Designing an antibody against a head-tail adaptor

The binder covers a surface made mostly of beta strands on the head-tail adaptor of Rhodothalassium salexigens, where a tryptophan and a histidine lie among several arginines. Every complex described here is a model, and every binding outcome is computed from it rather than measured.

Target sequence: MSRSADRSVRDPGRLHVRATWLKAVAEDDTAGGRALSYAPQGPLWISAEPGRASETVRAGRPCLVRPWTVRCRFTDPHPAPGDRLTAPGHVLDLRAVLDPTGRRLWLAIDAEEICAP

Starting antibody Fv: VH: DVQLQESGPSLVKPSQTLSLTCSVTGDDDEMDVYSWIRKFPGNRLEYMGYVFLEENKFYNPSLKSRISITRDTSKNQYYLDLNSVTTEDTATYYCANNQDYYWGQGTLVTVSA VL: DIVLTQSPATLSVTPGNSVSLSCRASQSVNTMLHWYQQKSHESPRLLIKAASTLMSGIPSRFSGSGSGTDFTLSINSVETEDFGMYFCQQNLEDLSTFGGGTKLEIK

Numbering runs sequentially along each chain. Binder residues are marked VH or VL, and unmarked residues belong to the target. Each variant is built on, and compared with, the baseline, the best design so far.

What happens when VH methionine 31, in CDR-H1, changes to phenylalanine?

Prediction: The edit is beneficial and enters the baseline. Methionine lies against Ile46, Ser47, Arg71 and Arg73. The ring gives up Ile46 but adds Cys72 and Trp106, and its flat face probably suits the arginine side chains and the tryptophan.

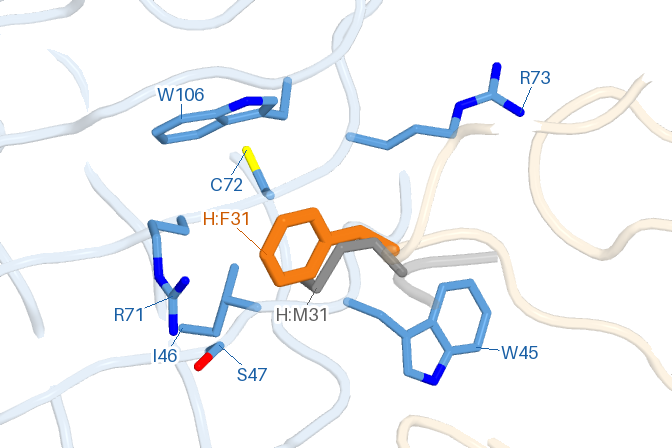
VH methionine 31 to phenylalanine (old side chain gray, new orange) near the target's Arg71, Arg73 and Trp106 (blue). Throughout, dashed lines are the polar contacts of just the one model drawn; the text follows the consensus of the predictions, so the two can differ.

How does VH phenylalanine 52 to isoleucine fare together with VL asparagine 30 to glycine?

Prediction: Affinity decreases. In CDR-H2, isoleucine keeps His16 and Trp45 but trades Ile46 for Val17, while VL position 30 loses a faint touch on Pro40. The pose shifts, and VH Glu55 loses its hydrogen bond to His16. The missing ring is a plausible cause, though neither edit is isolated.

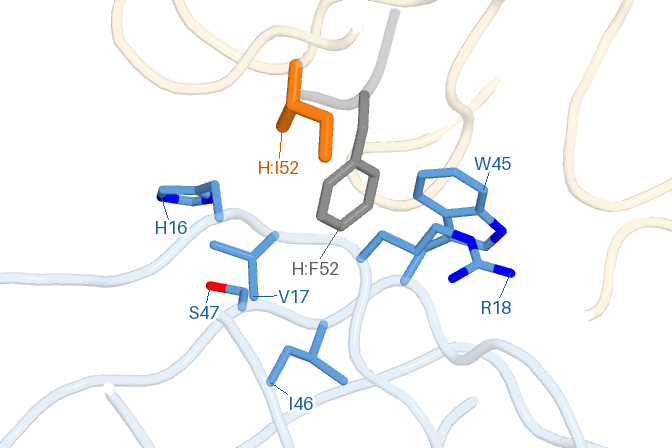
VH phenylalanine 52 to isoleucine, with His16, Val17, Trp45 and Ile46.

What about VL aspartate 94 to glutamate, in CDR-L3?

Prediction: The edit is neutral, so aspartate stays. The longer acid rests against Arg18 without forming aspartate's salt bridge, which suggests that this bridge contributes little.

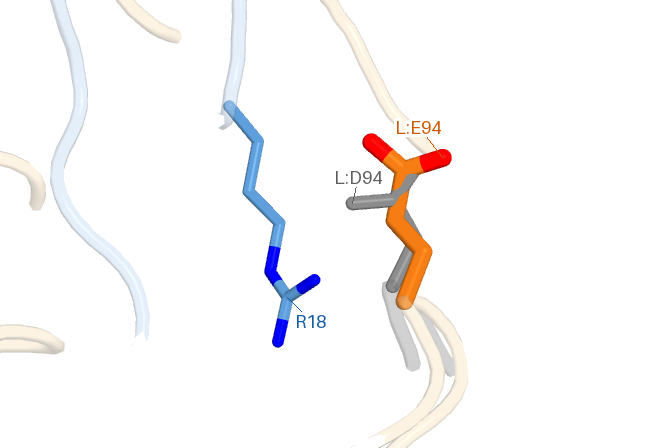
VL aspartate 94 to glutamate, beside Arg18.

What follows from combining VH asparagine 98 to isoleucine with VL methionine 32 to phenylalanine?

Prediction: Affinity is essentially unchanged, and neither edit is kept. VH position 98 meets Trp45 either way. VL Phe32 spreads from methionine's contact with Gly42 onto Pro40, Gln41 and Pro43, yet the wider coverage brings the pair no advantage.

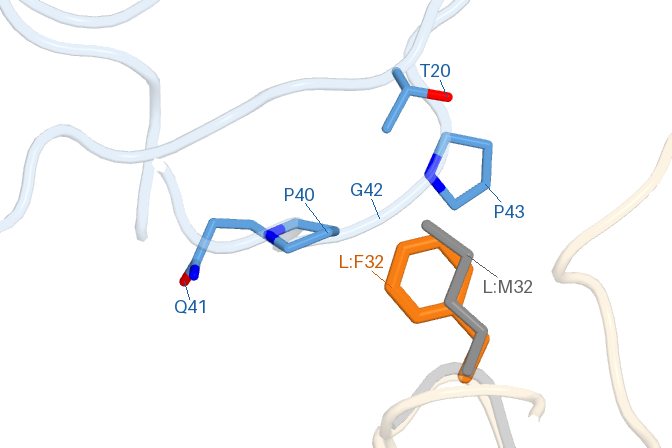
VL methionine 32 to phenylalanine, along Pro40, Gln41, Gly42 and Pro43.

How does the calculation treat VH aspartate 29 to proline with VH tyrosine 50 to alanine?

Prediction: The pair is disfavored. VH Asp29 leans on Arg73, and VH Tyr50 both packs against Trp45 and hydrogen-bonds to it. Neither replacement holds a lasting contact, and VH Asn98 also leaves Trp45. Either edit could be responsible.

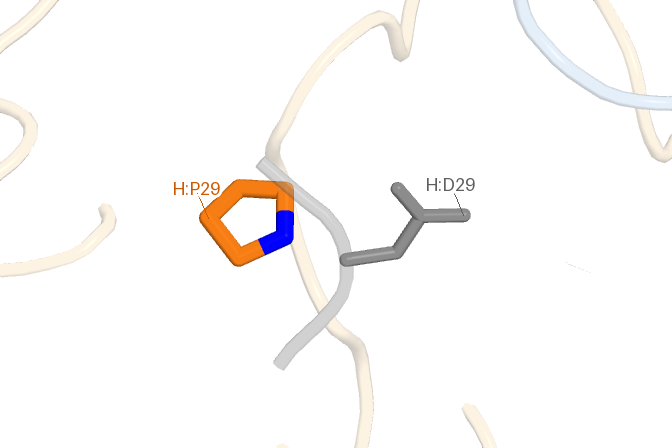
VH aspartate 29 to proline, with the old binder laid onto the new pose and no target residue near enough to draw.

What if VH leucine 53 changes to phenylalanine and VH asparagine 56 to glycine?

Prediction: This variant is a better binder and becomes the baseline. VH Phe53 keeps leucine's contact with His16 and reaches Ser47. VH Gly56 only grazes His16, giving up asparagine's hydrogen bond to its backbone. The ring may fit better, or glycine may let CDR-H2 bend more comfortably.

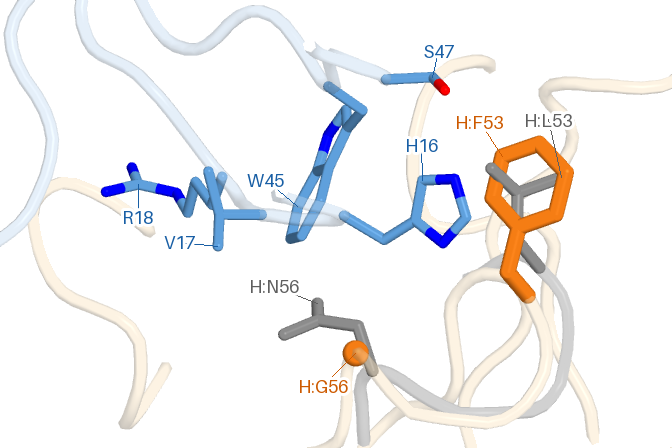
VH leucine 53 to phenylalanine and asparagine 56 to glycine, near His16 and Ser47.

Does VL asparagine 30 to serine, in CDR-L1, make a difference?

Prediction: Affinity holds level, and the baseline stands. Neither polar side chain has a lasting contact with the target in this pose.

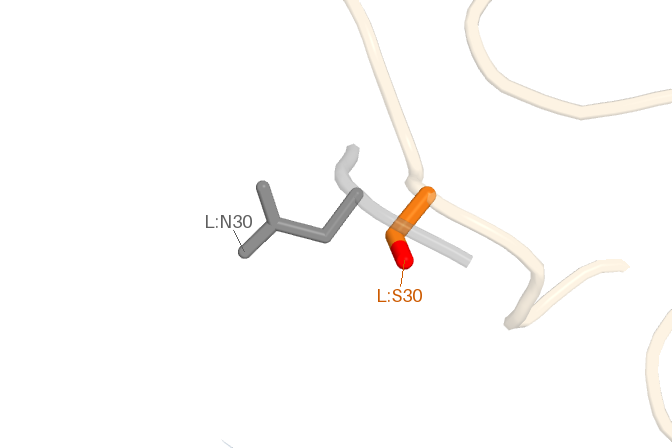
VL asparagine 30 to serine, with no target residue near enough to draw.

What comes of VL leucine 92 to methionine?

Prediction: The edit is neutral and is set aside. This position hydrogen-bonds to Arg18 through its backbone, which methionine offers just as leucine does.

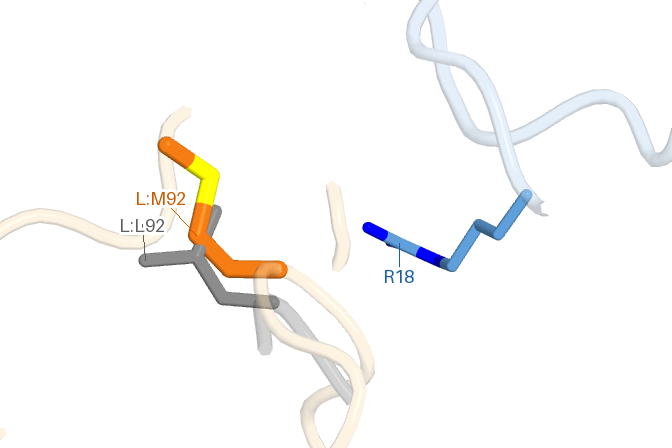
VL leucine 92 to methionine, beside Arg18.

How does VH phenylalanine 53 to valine compare?

Prediction: The calculation shows no preference, so phenylalanine remains. Valine keeps His16 and loses Ser47. The ring therefore seems dispensable, hinting that VH Gly56 mattered more in the earlier pair.

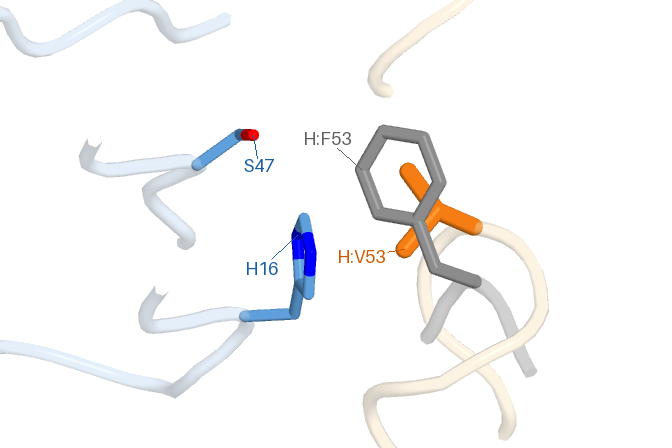
VH phenylalanine 53 to valine, with His16 and Ser47.

What happens with VH glycine 56 to leucine?

Prediction: The edit is deleterious. Leucine settles against Val17, while VH Phe52 loses that contact and VH Glu30 loses its salt bridge to Arg71. A bulky side chain may crowd the loop or restrict its shape.

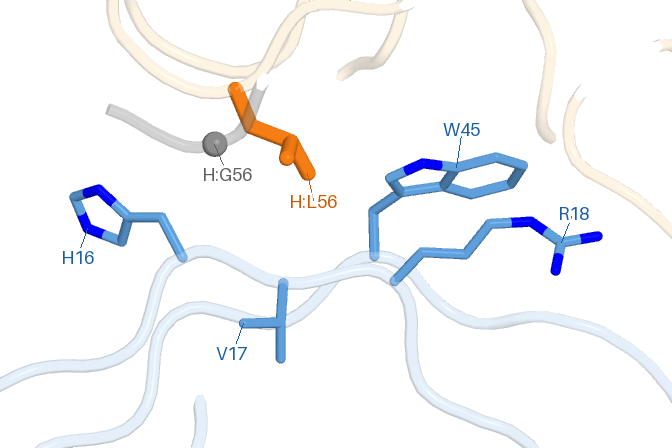
VH glycine 56 to leucine, near His16 and Val17.

What is the effect of VH phenylalanine 31 to glutamine with VH glutamate 55 to tyrosine?

Prediction: Affinity decreases sharply. The ring's packing against Arg71, Cys72, Arg73 and Trp106 gives way to glutamine's glancing contacts with Ser47 and the arginines. VH Tyr55 still touches His16 but lacks glutamate's hydrogen bond. Both losses may count, and their shares cannot be separated.

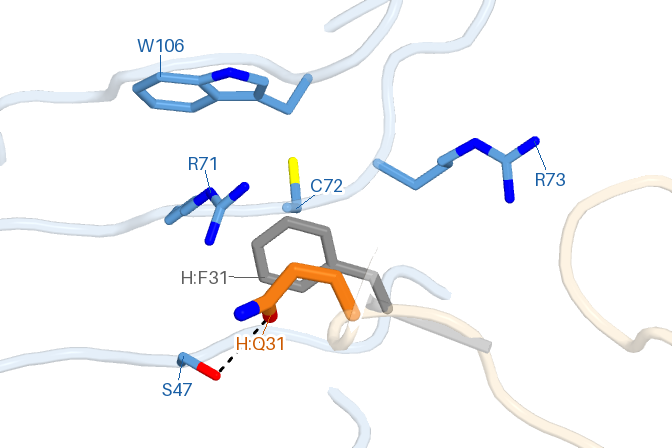
VH phenylalanine 31 to glutamine, with Ser47, Arg71, Arg73 and Trp106.

How does VL leucine 92 to tyrosine fare?

Prediction: The variant is on a par with the baseline, which is retained. The backbone hydrogen bond to Arg18 persists and the ring finds no contact of its own, so the side chain again appears to matter little.

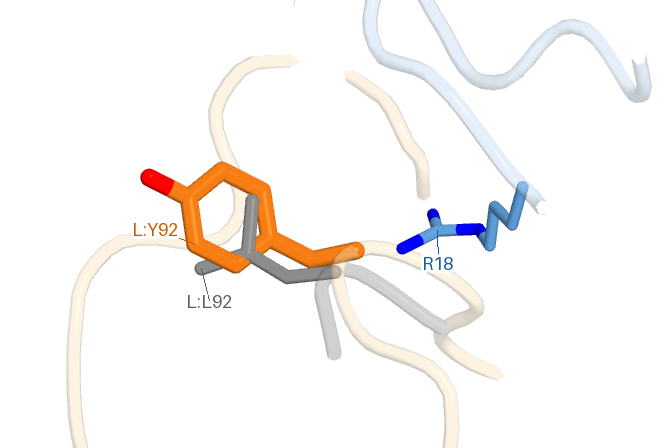
VL leucine 92 to tyrosine, beside Arg18.

And VH glycine 56 to tyrosine?

Prediction: This is a poorer binder. Tyrosine covers His16 and Val17, where glycine hardly reaches the target, and VH Phe52 again leaves Val17. As with leucine, added contact apparently fails to repay the loss of glycine's small size or flexibility.

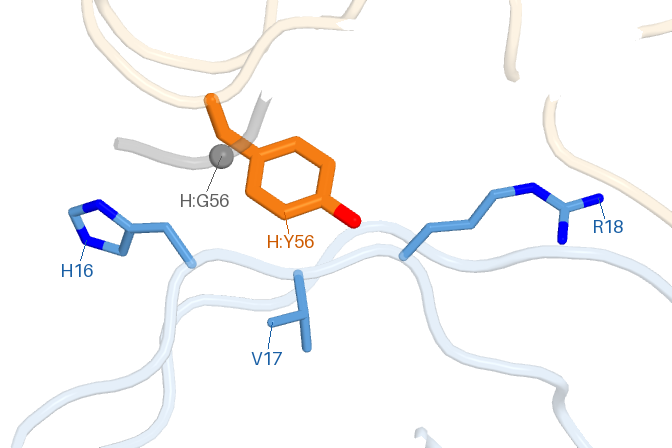
VH glycine 56 to tyrosine, near His16 and Val17.

What results from VH phenylalanine 52 to alanine with VL asparagine 91 to tyrosine?

Prediction: The calculation disfavors the pair. Alanine merely brushes Trp45, where the ring spans His16, Val17, Trp45 and Ile46. VH Phe53 takes up Trp45 and Ile46, but both it and VH Glu55 lose His16. VL Tyr91 keeps the backbone bond to Arg18 and adds Pro43. The disruption in CDR-H2 looks the likelier cause, although the edits come together.

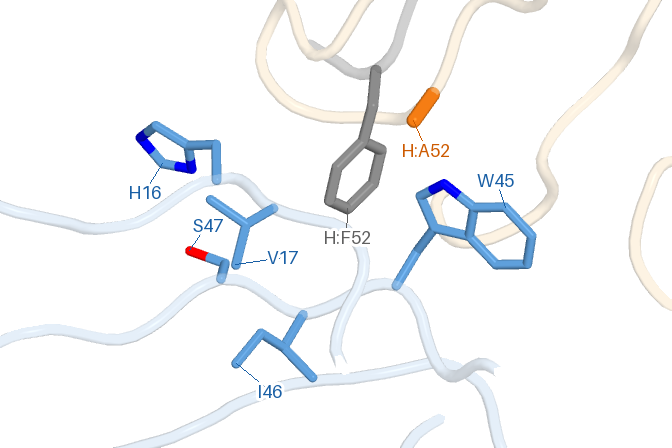
VH phenylalanine 52 to alanine, with His16, Val17, Trp45 and Ile46.

What does VH valine 33 to alanine do?

Prediction: Affinity increases, and the edit joins the baseline. Alanine still touches Trp45. Nearby, VH Phe31 trades packing on Arg73 for a backbone-to-backbone hydrogen bond with it, and VH Asp32 gains contact with Arg73, although VH Glu30 loses its bridge to Arg71. The smaller side chain may let CDR-H1 settle closer.

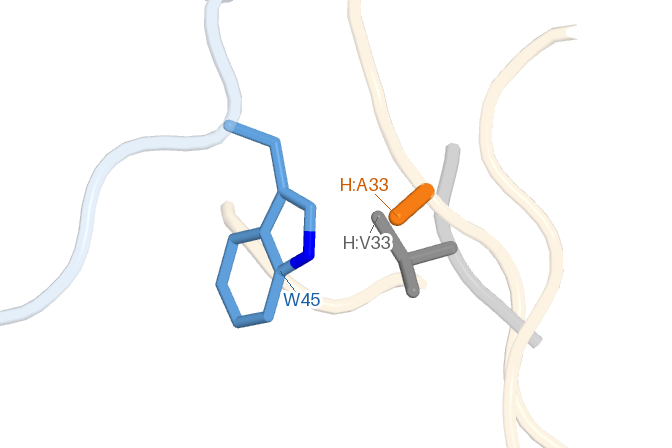
VH valine 33 to alanine, against Trp45.

What about VH tyrosine 50 to arginine?

Prediction: The edit is strongly deleterious and is dropped. Arginine still lies against Trp45, but VH Phe31 loses its backbone bond to Arg73, and the salt bridge to Arg73 passes from VH Asp29 to VH Asp32. A positive charge near Arg18 may be a poor substitute for a neutral ring.

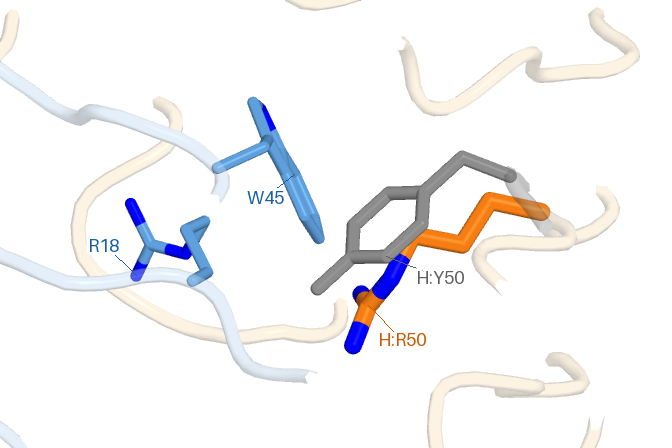
VH tyrosine 50 to arginine, with Arg18 and Trp45.

The best design overall carries four VH edits: methionine 31 to phenylalanine, valine 33 to alanine, leucine 53 to phenylalanine and asparagine 56 to glycine. It is a far better predicted binder than the start, and its interface is modeled with confidence.

Final sequence: VH: DVQLQESGPSLVKPSQTLSLTCSVTGDDDEFDAYSWIRKFPGNRLEYMGYVFFEEGKFYNPSLKSRISITRDTSKNQYYLDLNSVTTEDTATYYCANNQDYYWGQGTLVTVSA VL: DIVLTQSPATLSVTPGNSVSLSCRASQSVNTMLHWYQQKSHESPRLLIKAASTLMSGIPSRFSGSGSGTDFTLSINSVETEDFGMYFCQQNLEDLSTFGGGTKLEIK

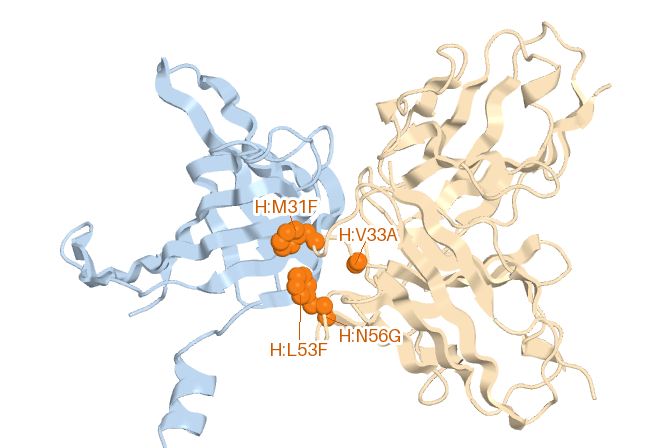
The final complex, with the target pale blue, the binder pale orange and the side chains that differ from the start as orange spheres.

Against this target, the predictions favor an interface carried mainly by CDR-H1 and CDR-H2. They favor an aromatic ring at VH 31 against Arg71 and Trp106, a small residue at VH 33 beside Trp45, and tyrosine at VH 50 on that same tryptophan. Around His16 they favor glycine at VH 56 and accept phenylalanine or valine at VH 53. VH Phe52 and VH Glu55 look worth keeping, though they are only ever changed in pairs.

In the final model, VH Asp29 and VH Asp100 pair with Arg73, and VH Asp27 with Arg103, so acids appear to suit these basic residues. VL 91 and VL 92 hold Arg18 through their backbones, and the side chains tried at VL 30, 92 and 94 make little predicted difference on their own. The calculation argues against bulk at VH 56, arginine at VH 50 and, more tentatively, removing the rings at VH 31 and VH 52.